# Antibody Fv contacts with a Succinimonas DsrE/DsrF/TusD sulfur relay family protein

Target sequence: MKFLVLMTMPPYGDSRLKPACDFIAAVLEKGHELSIFFLADGVWNALKTISPASDEWHPLQFFQKCSESAELFYCEAAGARRGVTPESAASFFRMSSLAELSDLSVRSDRLVVF

Starting Fv: VH: EVQLEQSGAELMKPGASVKISCKATGYKLTNYYMEWIKQRPGHSLEWIGEIKPSHGLAYYNEKVKGKVTFTADASSNTAYMQLSSLTSEDSAVYYCARWRNIFDYWGQGTTLTVSS VL: DIELTQSPATLSVTPGDSVSLSCRASQSILGSLHWYQQKSHESPRLLIKYASNLMSGIPSRFSGSGSGTDFTLSINSVETEDFGVYFCQQNFIFPFTFGGGTKLDIK

Predicted starting complex, target first:
């Protein structure tokens, strides 16, 4: 099955992050095809300069692992408003658009919004 | 079946410009980034940059800024790389490759020779 | 830019030997490292993606390991078709970069 997951929350300070990541991990564990699209404050998950303490959540560690089998996108417009660009993001987050999100949603079996 | 077919070898004079094509079959060019890679004889591979054909947005390795221009034509399902002001340093094999989490399909390469 | 340093530059072996090729990144790239084989006059061939994931159709004598800055490609019992040049490549941050290569030669 092909899933598309929309992520709208930042890496810190939002209780939706953990259930979203748990869902993503479960989808990947079952071998489903997955795309993750970051919107709004969700684009901050892509920043390559995030440097948490060693015992804190690290979005790059989780999403780099996801990128091994899933495609990760962020909205260009949301990124531009928040300082997320190809230069400031880890390169496994690919800049995209709402038009391409619409195309991805048509090609997916399930759309899940967090 | 995905295939990337590149244009044939080019023999060029210094100062000229050349345009290398990469025709995709088996998928819509606009769905994925197209990557361009250079390899000089006896050297490693060097990433030149990429284009997203749906928007025409390109990102270039800083080392080649001003030398290279990427374009794409959705109607012919073909990506292009133009090199300008050619020098002997531009003599290399140039590859296109599709990006899907990795470079999953490669063109056969286009040999460019710049000879004075 | 992330520099990938491969060692040794050349490795001469006889068929049946087992070998390990090293790739070291100038900063952590987590698991975002890939291994390619290139034979003369051919396009690079992806062997291993994301440090350890063997590509379909690649013989099981190839394996990869590592994370962070230190990565290893291992070939158990080298065969004659394995001679060529091996490159590592990272996709953690732009620009994407390749290592200088390790040439695997017949002794």
């Amino acid at each position: 099955m092909k899933f598309l997951v929309l992520m709208t929350m930042p890496p810190y300070g939002d209780s939706r992050l953990k259930p979203a990541c748990d869902f993503i991990a479960a989808v990947l564990e079952k071998g489903h095809e997955l795309s993750i699209f970051f919107l709004a404050d969700g684009v901050w998950n892509a920043l390559k300069t995030i440097s948490p303490a060693s015992d804190e959540w690290h979005p790059l560690q989780f999403f780099q692992k996801c990128s091994e089998s899933a495609e990760l996108f962020y909205c260009e417009a949301a990124g531009a408003r928040r300082g997320v660009t190809p230069e400031s993001a880890a390169s496994f987050f690919r800049m995209s658009s709402l038009a391409e999100l619409s195309d991805l949603s048509v090609r997916s079996d399930r759309l899940v919004v967090f | 079946e995905v295939q990337l077919e590149q244009s044939g070898a080019e023999l060029m004079k210094p100062g000229a410009s050349v345009k290398i094509s990469c025709k995709a079959t088996g998928y819509k060019l606009t769905n994925y980034y197209m990557e361009w890679i250079k390899q000089r004889p006896g050297h490693s591979l060097e990433w030149i940059g990429e284009i997203k054909p749906s928007h025409g947005l390109a990102y270039y390795n800083e080392k080649v800024k001003g030398k290279v221009t990427f374009t794409a034509d959705a109607s012919s399902n073909t990506a292009y790389m133009q090199l300008s002001s050619l020098t002997s340093e531009d003599s290399a094999v140039y590859y296109c490759a599709r990006w899907r989490n990795i470079f999953d399909y490669w063109g056969q390469g286009t040999t460019l020779t710049v000879s004075s | 830019d992330i520099e990938l340093t491969q060692s040794p530059a050349t490795l001469s072996v006889t068929p049946g030997d087992s070998v390990s090729l090293s790739c070291r990144a100038s900063q952590s790239i987590l698991g975002s490292l890939h291994w390619y084989q290139q034979k003369s006059h051919e396009s690079p061939r992806l062997l291993i993606k994301y440090a350890s994931n063997l590509m379909s159709g690649i013989p099981s004598r190839f394996s990869g390991s590592g994370s962070g800055t230190d990565f290893t490609l291992s070939i158990n019992s080298v065969e004659t078709e394995d001679f060529g040049v091996y490159f590592c490549q990272q996709n953690f941050i732009f620009p994407f970069t390749f290592g200088g290569g390790t040439k695997l030669d017949i002794k």

The site ran from a target helix bearing Gln64 and Glu68, across a loop containing Pro86 and Ser91, to a strand carrying Arg94 and a helix carrying Glu100. Target residues have no prefix, while H: and L: mark the binder's heavy and light chains, each numbered sequentially. All structures and outcomes were computed rather than measured, with each effect judged from a predicted interface.

Each round was compared with the reference, the best design so far. Edits were carried forward only when a variant became the reference.

## The Ser91 loop and Arg94

In round 1, L:Asn91His + L:Phe94Tyr was a step backward from the reference in predicted binding. In CDR-L3, the histidine kept the backbone hydrogen bond to Ser91, while the tyrosine still rested on Pro86 and Ser91 and added a bond to Arg94. These contacts did not explain the loss.

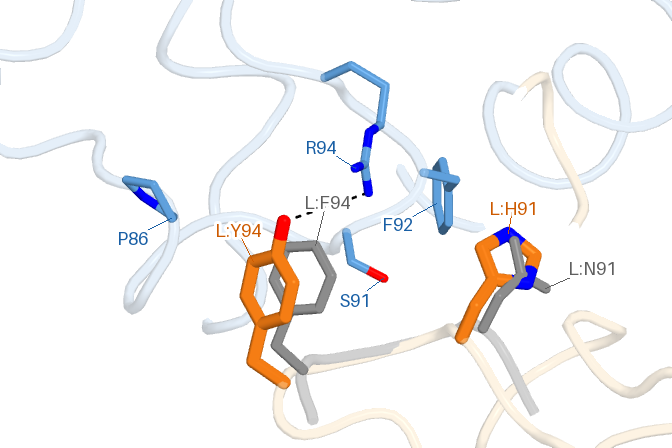
L:Asn91His + L:Phe94Tyr, with old side chains in gray, new ones in orange, and target Pro86, Ser91, Phe92 and Arg94 in blue. These views use one predicted model apiece and draw its polar contacts as dashes; the description keeps to bonds found in a majority of the models.

Predicted binding after H:Tyr33Leu + H:Leu57Ile + L:Phe92Asp, in round 2, was far weaker. The variant could not be placed reliably. H:Tyr33 had lain against Arg94 and bonded to the Met95 backbone, and L:Phe92 had met target Phe92, so losing these rings probably mattered more than changing the peripheral H:Leu57.

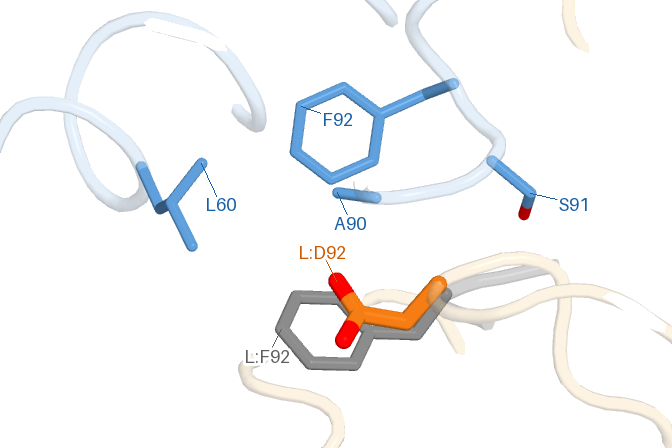
L:Phe92Asp with target Leu60, Ala90, Ser91 and Phe92.

The modelled effect of H:Glu50Tyr + L:Phe92Tyr + L:Phe94Ile in round 3 was roughly neutral. H:Tyr50 traded a salt bridge with Arg94 for packing, L:Tyr92 preserved the aromatic contact with target Phe92, and L:Ile94 held Pro86 but left Ser91. New heavy-chain contacts with Glu100 may have offset the losses.

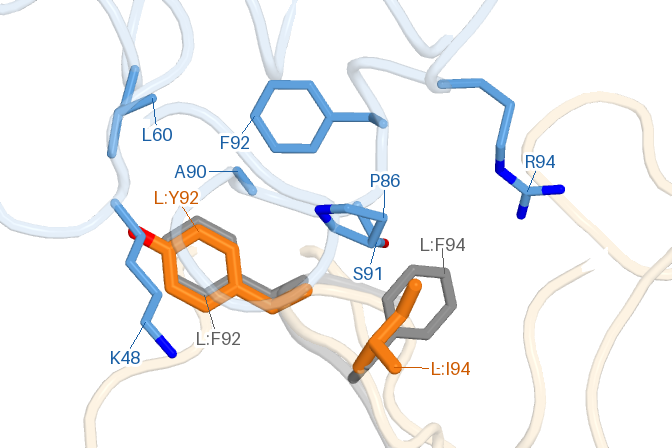
L:Phe92Tyr + L:Phe94Ile near target Pro86, Ser91, Phe92 and Arg94.

In round 4, computed binding by the H:Glu50Ile + H:Arg100His + L:Phe92Lys variant trailed the reference by a wide margin. No dependable binding mode emerged. The edits removed the binder's salt-bridge partners for Arg94 and Glu33 and replaced the ring beside target Phe92 with a charge, any of which could have contributed.

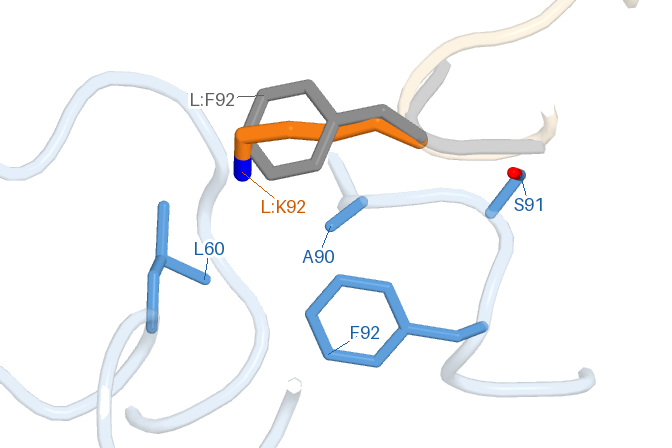
L:Phe92Lys laid onto the earlier design's pose, with target Leu60, Ser91 and Phe92.

## The flanking helices and loops

Relative to the reference, H:Ser54Tyr + L:Gly31His + L:Ser32Tyr made the Fv a much poorer predicted binder in round 5. H:Tyr54 exchanged a hydrogen bond to Glu100 for packing along Ala99, Glu100 and Asp103. Both new CDR-L1 rings pressed against Gln64, where the small residues had simply hydrogen-bonded. Contacts with Gln61 and the Ala70 backbone disappeared elsewhere, suggesting that the bulk shifted the fit.

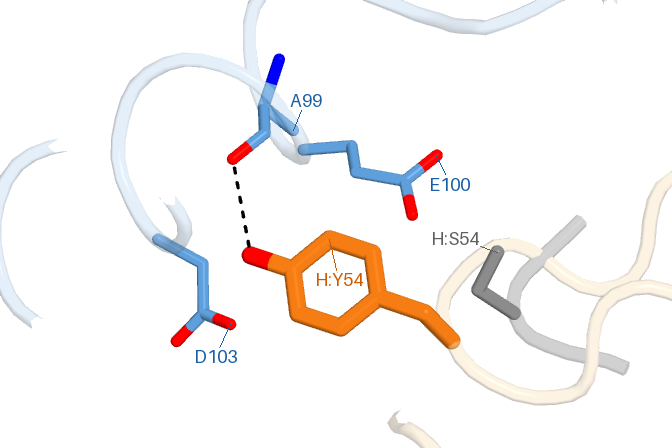
H:Ser54Tyr beside target Ala99, Glu100 and Asp103.

For expected binding, round 6's H:Tyr59Arg + H:Arg100Tyr + L:Phe96Gln was a large step backward. H:Arg59 left Glu87 and brought a positive charge near Arg94, a likely repulsion. H:Tyr100 gave up the Glu33 salt bridge to lean on Glu71, and L:Gln96 only grazed Ser91, where the ring had packed. H:Asn101 also lost its bonds to the target backbone.

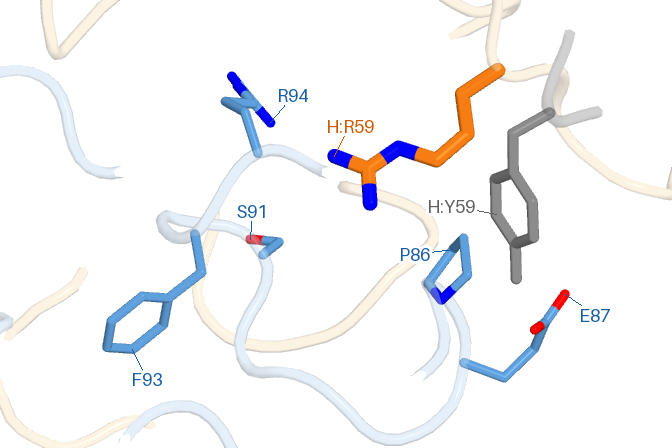
H:Tyr59Arg with target Pro86, Glu87 and Arg94.

Modelled binding after L:Gly31Tyr + L:Phe92Met + L:Ile93Asn was weaker in round 7. L:Tyr31 replaced the glycine's backbone bond to Gln64 with packing. L:Met92 kept the backbone bonds to Ser91, and L:Asn93 added bonds to Lys48 and Ser91. Giving up the glycine or the rigid aromatic ring may have outweighed these additions.

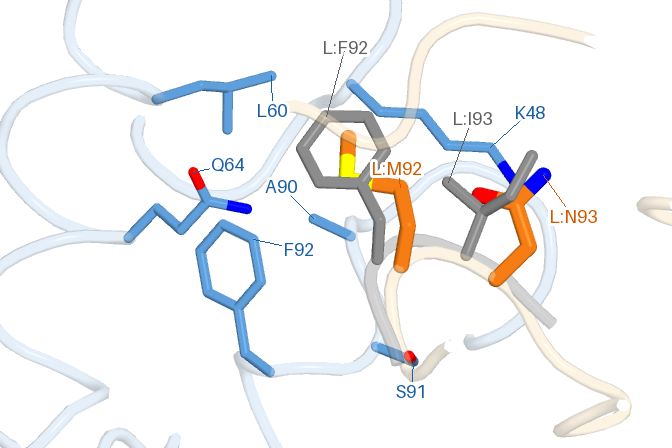
L:Phe92Met + L:Ile93Asn near target Lys48, Ala90, Ser91 and Phe92.

In round 8, the predicted effect of H:Ser54Arg + L:Ile93Ala was an improvement, and the variant became the reference. The smaller L:Ala93 still touched Lys48 and gained a backbone bond to Ser91, perhaps by letting CDR-L3 settle closer. H:Arg100 switched its salt bridge from Glu33 to Glu71. H:Arg54 lost the serine's bond to Glu100 and sat near the like-charged Arg107, so its own contacts offered no explanation.

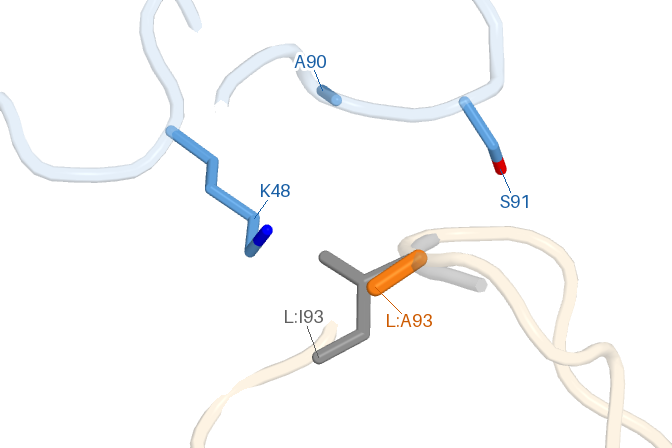
L:Ile93Ala with target Lys48, Ala90 and Ser91.

## Glu68, Glu100 and their surroundings

Computed binding by round 9's H:His55Tyr + H:Trp99Ser + L:Asn53Lys + L:Phe94Tyr variant surpassed that of the reference, which it replaced. Where the histidine had scarcely reached Glu100, H:Tyr55 lay against it and hydrogen-bonded to Asp103. L:Lys53 turned a hydrogen bond with Glu68 into a salt bridge. H:Ser99 surrendered most of the tryptophan's contact with Arg94, while L:Tyr94 bonded to that residue. Better pairing with the acidic helices plausibly helped, though no edit was isolated.

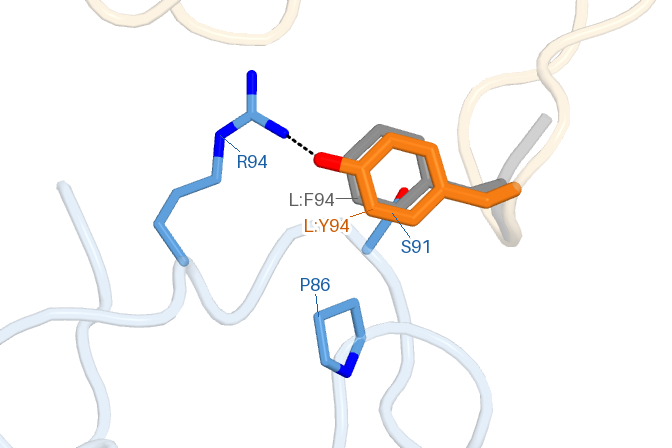
L:Phe94Tyr beside target Pro86, Ser91 and Arg94.

In round 10, H:Lys52Asn + L:Ala93Glu made the Fv a poorer predicted binder. L:Glu93 added a salt bridge to its packing on Lys48, but H:Asn52 lost the bridge to Glu100 and found no stable partner. The new ion pair may have been worth less than the old one.

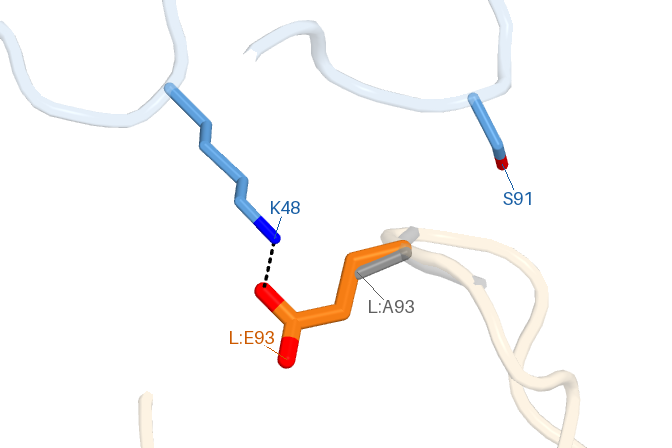
L:Ala93Glu with target Lys48 and Ser91.

In modelled binding, H:Arg54Asp + L:Tyr50Leu + L:Phe96His was a major setback in round 11. H:Asp54 swapped a like-charge approach to Arg107 for one to Glu100, the partner of H:Lys52. L:Leu50 still touched Glu68, and L:His96 hydrogen-bonded to Ser91 instead of packing against it. Repulsion at the acidic helix and altered aromatic packing were both possible causes.

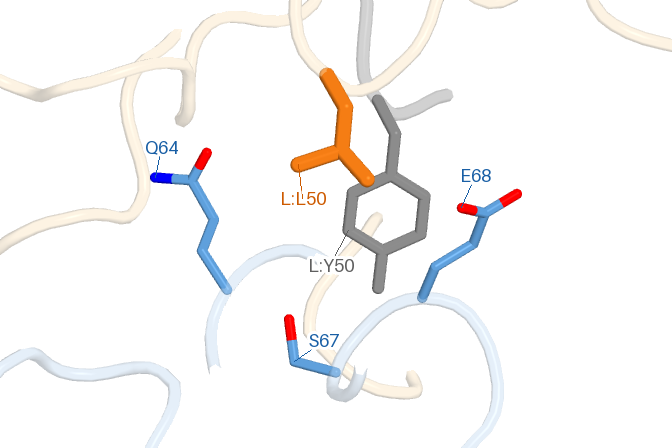
L:Tyr50Leu near target Gln64, Ser67 and Glu68.

## The light-chain loops and neighbouring heavy-chain contacts

Predicted binding after H:Asn31Asp + L:Ile29Val + L:Asn91His, in round 12, was about the same. The first two positions had no lasting target contact before or after. L:His91 added a hydrogen bond to Ser91 while L:Tyr94 lost its bond to Arg94, possibly an even exchange.

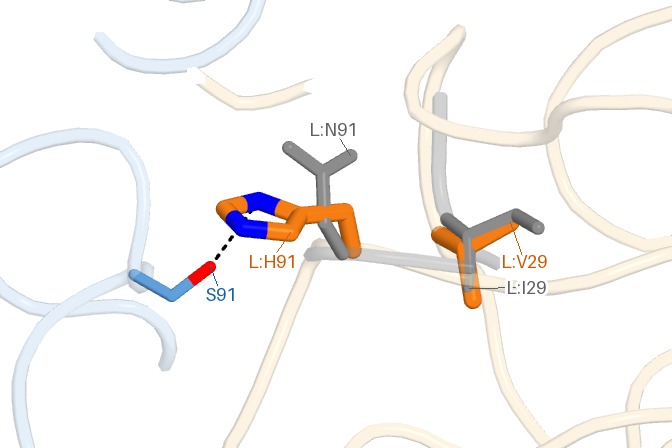
L:Ile29Val + L:Asn91His with target Ser91.

The computed effect of H:Glu50Ile + L:Ser32Phe + L:Tyr50Lys + L:Phe96Asn in round 13 was a large reduction in binding. The pose was too uncertain to read. Likely liabilities included losing the Arg94 salt bridge, removing the rings against Glu68 and Ser91, and adding bulk where the serine had brushed Gln64.

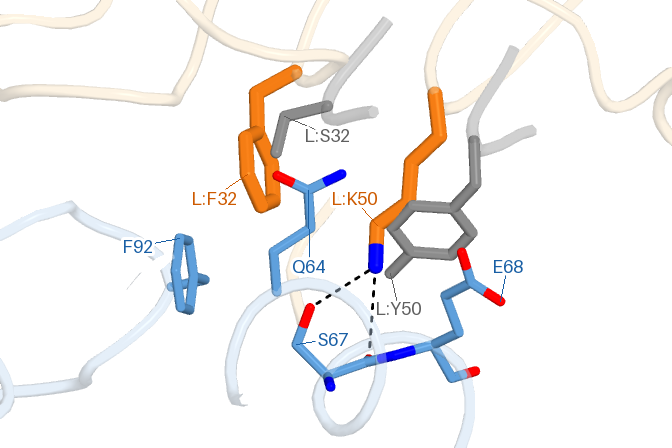
L:Ser32Phe + L:Tyr50Lys with target Gln64, Ser67, Glu68 and Phe92.

In round 14, expected binding by the H:Lys52Tyr + L:Lys53Asn + L:Tyr94Phe variant trailed that of the reference. H:Tyr52 reduced the Glu100 salt bridge to a hydrogen bond, and L:Asn53 all but let go of Glu68. L:Phe94 kept its packing without the bond to Arg94. The missing lysine charges seemed the likeliest cause.

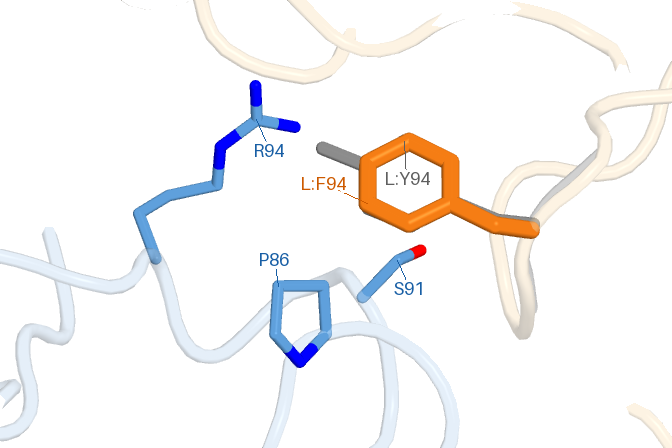
L:Tyr94Phe beside target Pro86, Ser91 and Arg94.

Round 15's L:Asn91His + L:Tyr94Phe + L:Phe96Leu made the Fv a better predicted binder, and the new reference. L:His91 kept the backbone bond to Ser91 and added both a side-chain bond and packing, while L:Leu96 largely withdrew from that serine. L:Phe94 dropped the Arg94 bond but stayed against Pro86 and Ser91. Since the histidine had accompanied no gain in rounds 1 and 12, it may have needed these smaller neighbours.

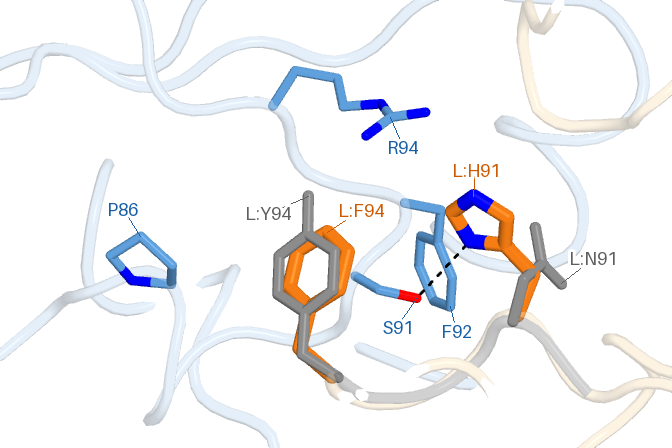
L:Asn91His + L:Tyr94Phe near target Pro86, Ser91, Phe92 and Arg94.

In round 16, H:Leu57Phe + H:Ser99Leu + L:Lys53Ile + L:Phe94Tyr was a step backward in modelled binding. H:Phe57 newly reached Ser96 and Ser97, while H:Leu99 and L:Tyr94 made the same contacts as their predecessors. L:Ile53 forfeited the Glu68 salt bridge and L:His91 lost its side-chain bond to Ser91, which probably outweighed the added contacts.

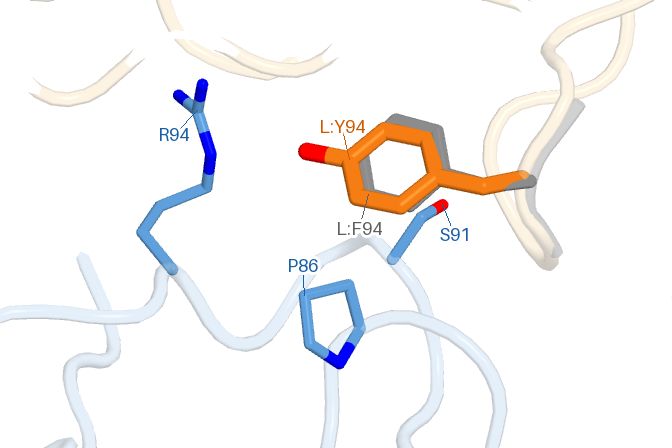
L:Phe94Tyr with target Pro86, Ser91 and Arg94.

## The whole interface

The best design came from round 15, with a confidently modelled interface and far better predicted binding than the start. It carried H:Ser54Arg + H:His55Tyr + H:Trp99Ser + L:Asn53Lys + L:Asn91His + L:Ile93Ala + L:Phe96Leu.

Final Fv: VH: EVQLEQSGAELMKPGASVKISCKATGYKLTNYYMEWIKQRPGHSLEWIGEIKPRYGLAYYNEKVKGKVTFTADASSNTAYMQLSSLTSEDSAVYYCARSRNIFDYWGQGTTLTVSS VL: DIELTQSPATLSVTPGDSVSLSCRASQSILGSLHWYQQKSHESPRLLIKYASKLMSGIPSRFSGSGSGTDFTLSINSVETEDFGVYFCQQHFAFPLTFGGGTKLDIK

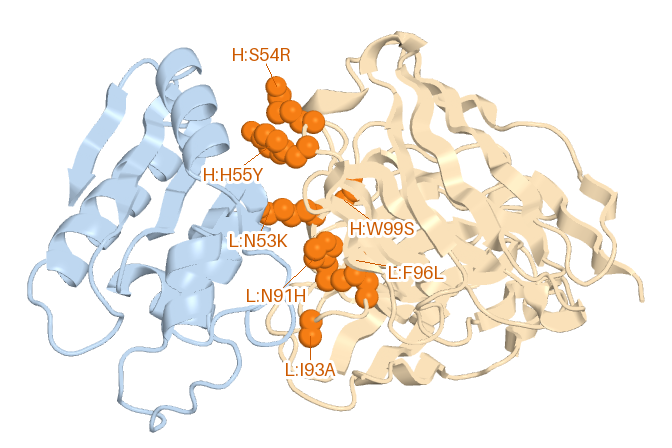
The final complex, with the target in pale blue, the binder in pale orange and side chains that differ from the start as orange spheres.

Because edits always came in groups, preferences at single positions remained inferences. The predictions favored positive side chains facing the target's glutamates: H:Lys52 at Glu100, L:Lys53 at Glu68 and H:Arg100 at Glu71. They also favored tyrosines along the surface, with H:Tyr33 on Arg94, H:Tyr55 on Glu100 and Asp103, H:Tyr59 on Pro86 and Glu87, and L:Tyr50 on Glu68. H:Glu50 paired with Arg94, although tyrosine was tolerated there. Around Ser91, the preferred combination was an aromatic at L:92, a small L:Ala93, and L:His91 alongside nonpolar L:Phe94 and L:Leu96.

The predictions argued against charge at L:92, polar side chains at L:96, bulky rings at L:31 and L:32, isoleucine at H:50, aspartate at H:54 and arginine at H:59. They also disfavored giving up either lysine salt bridge in exchange for contacts elsewhere.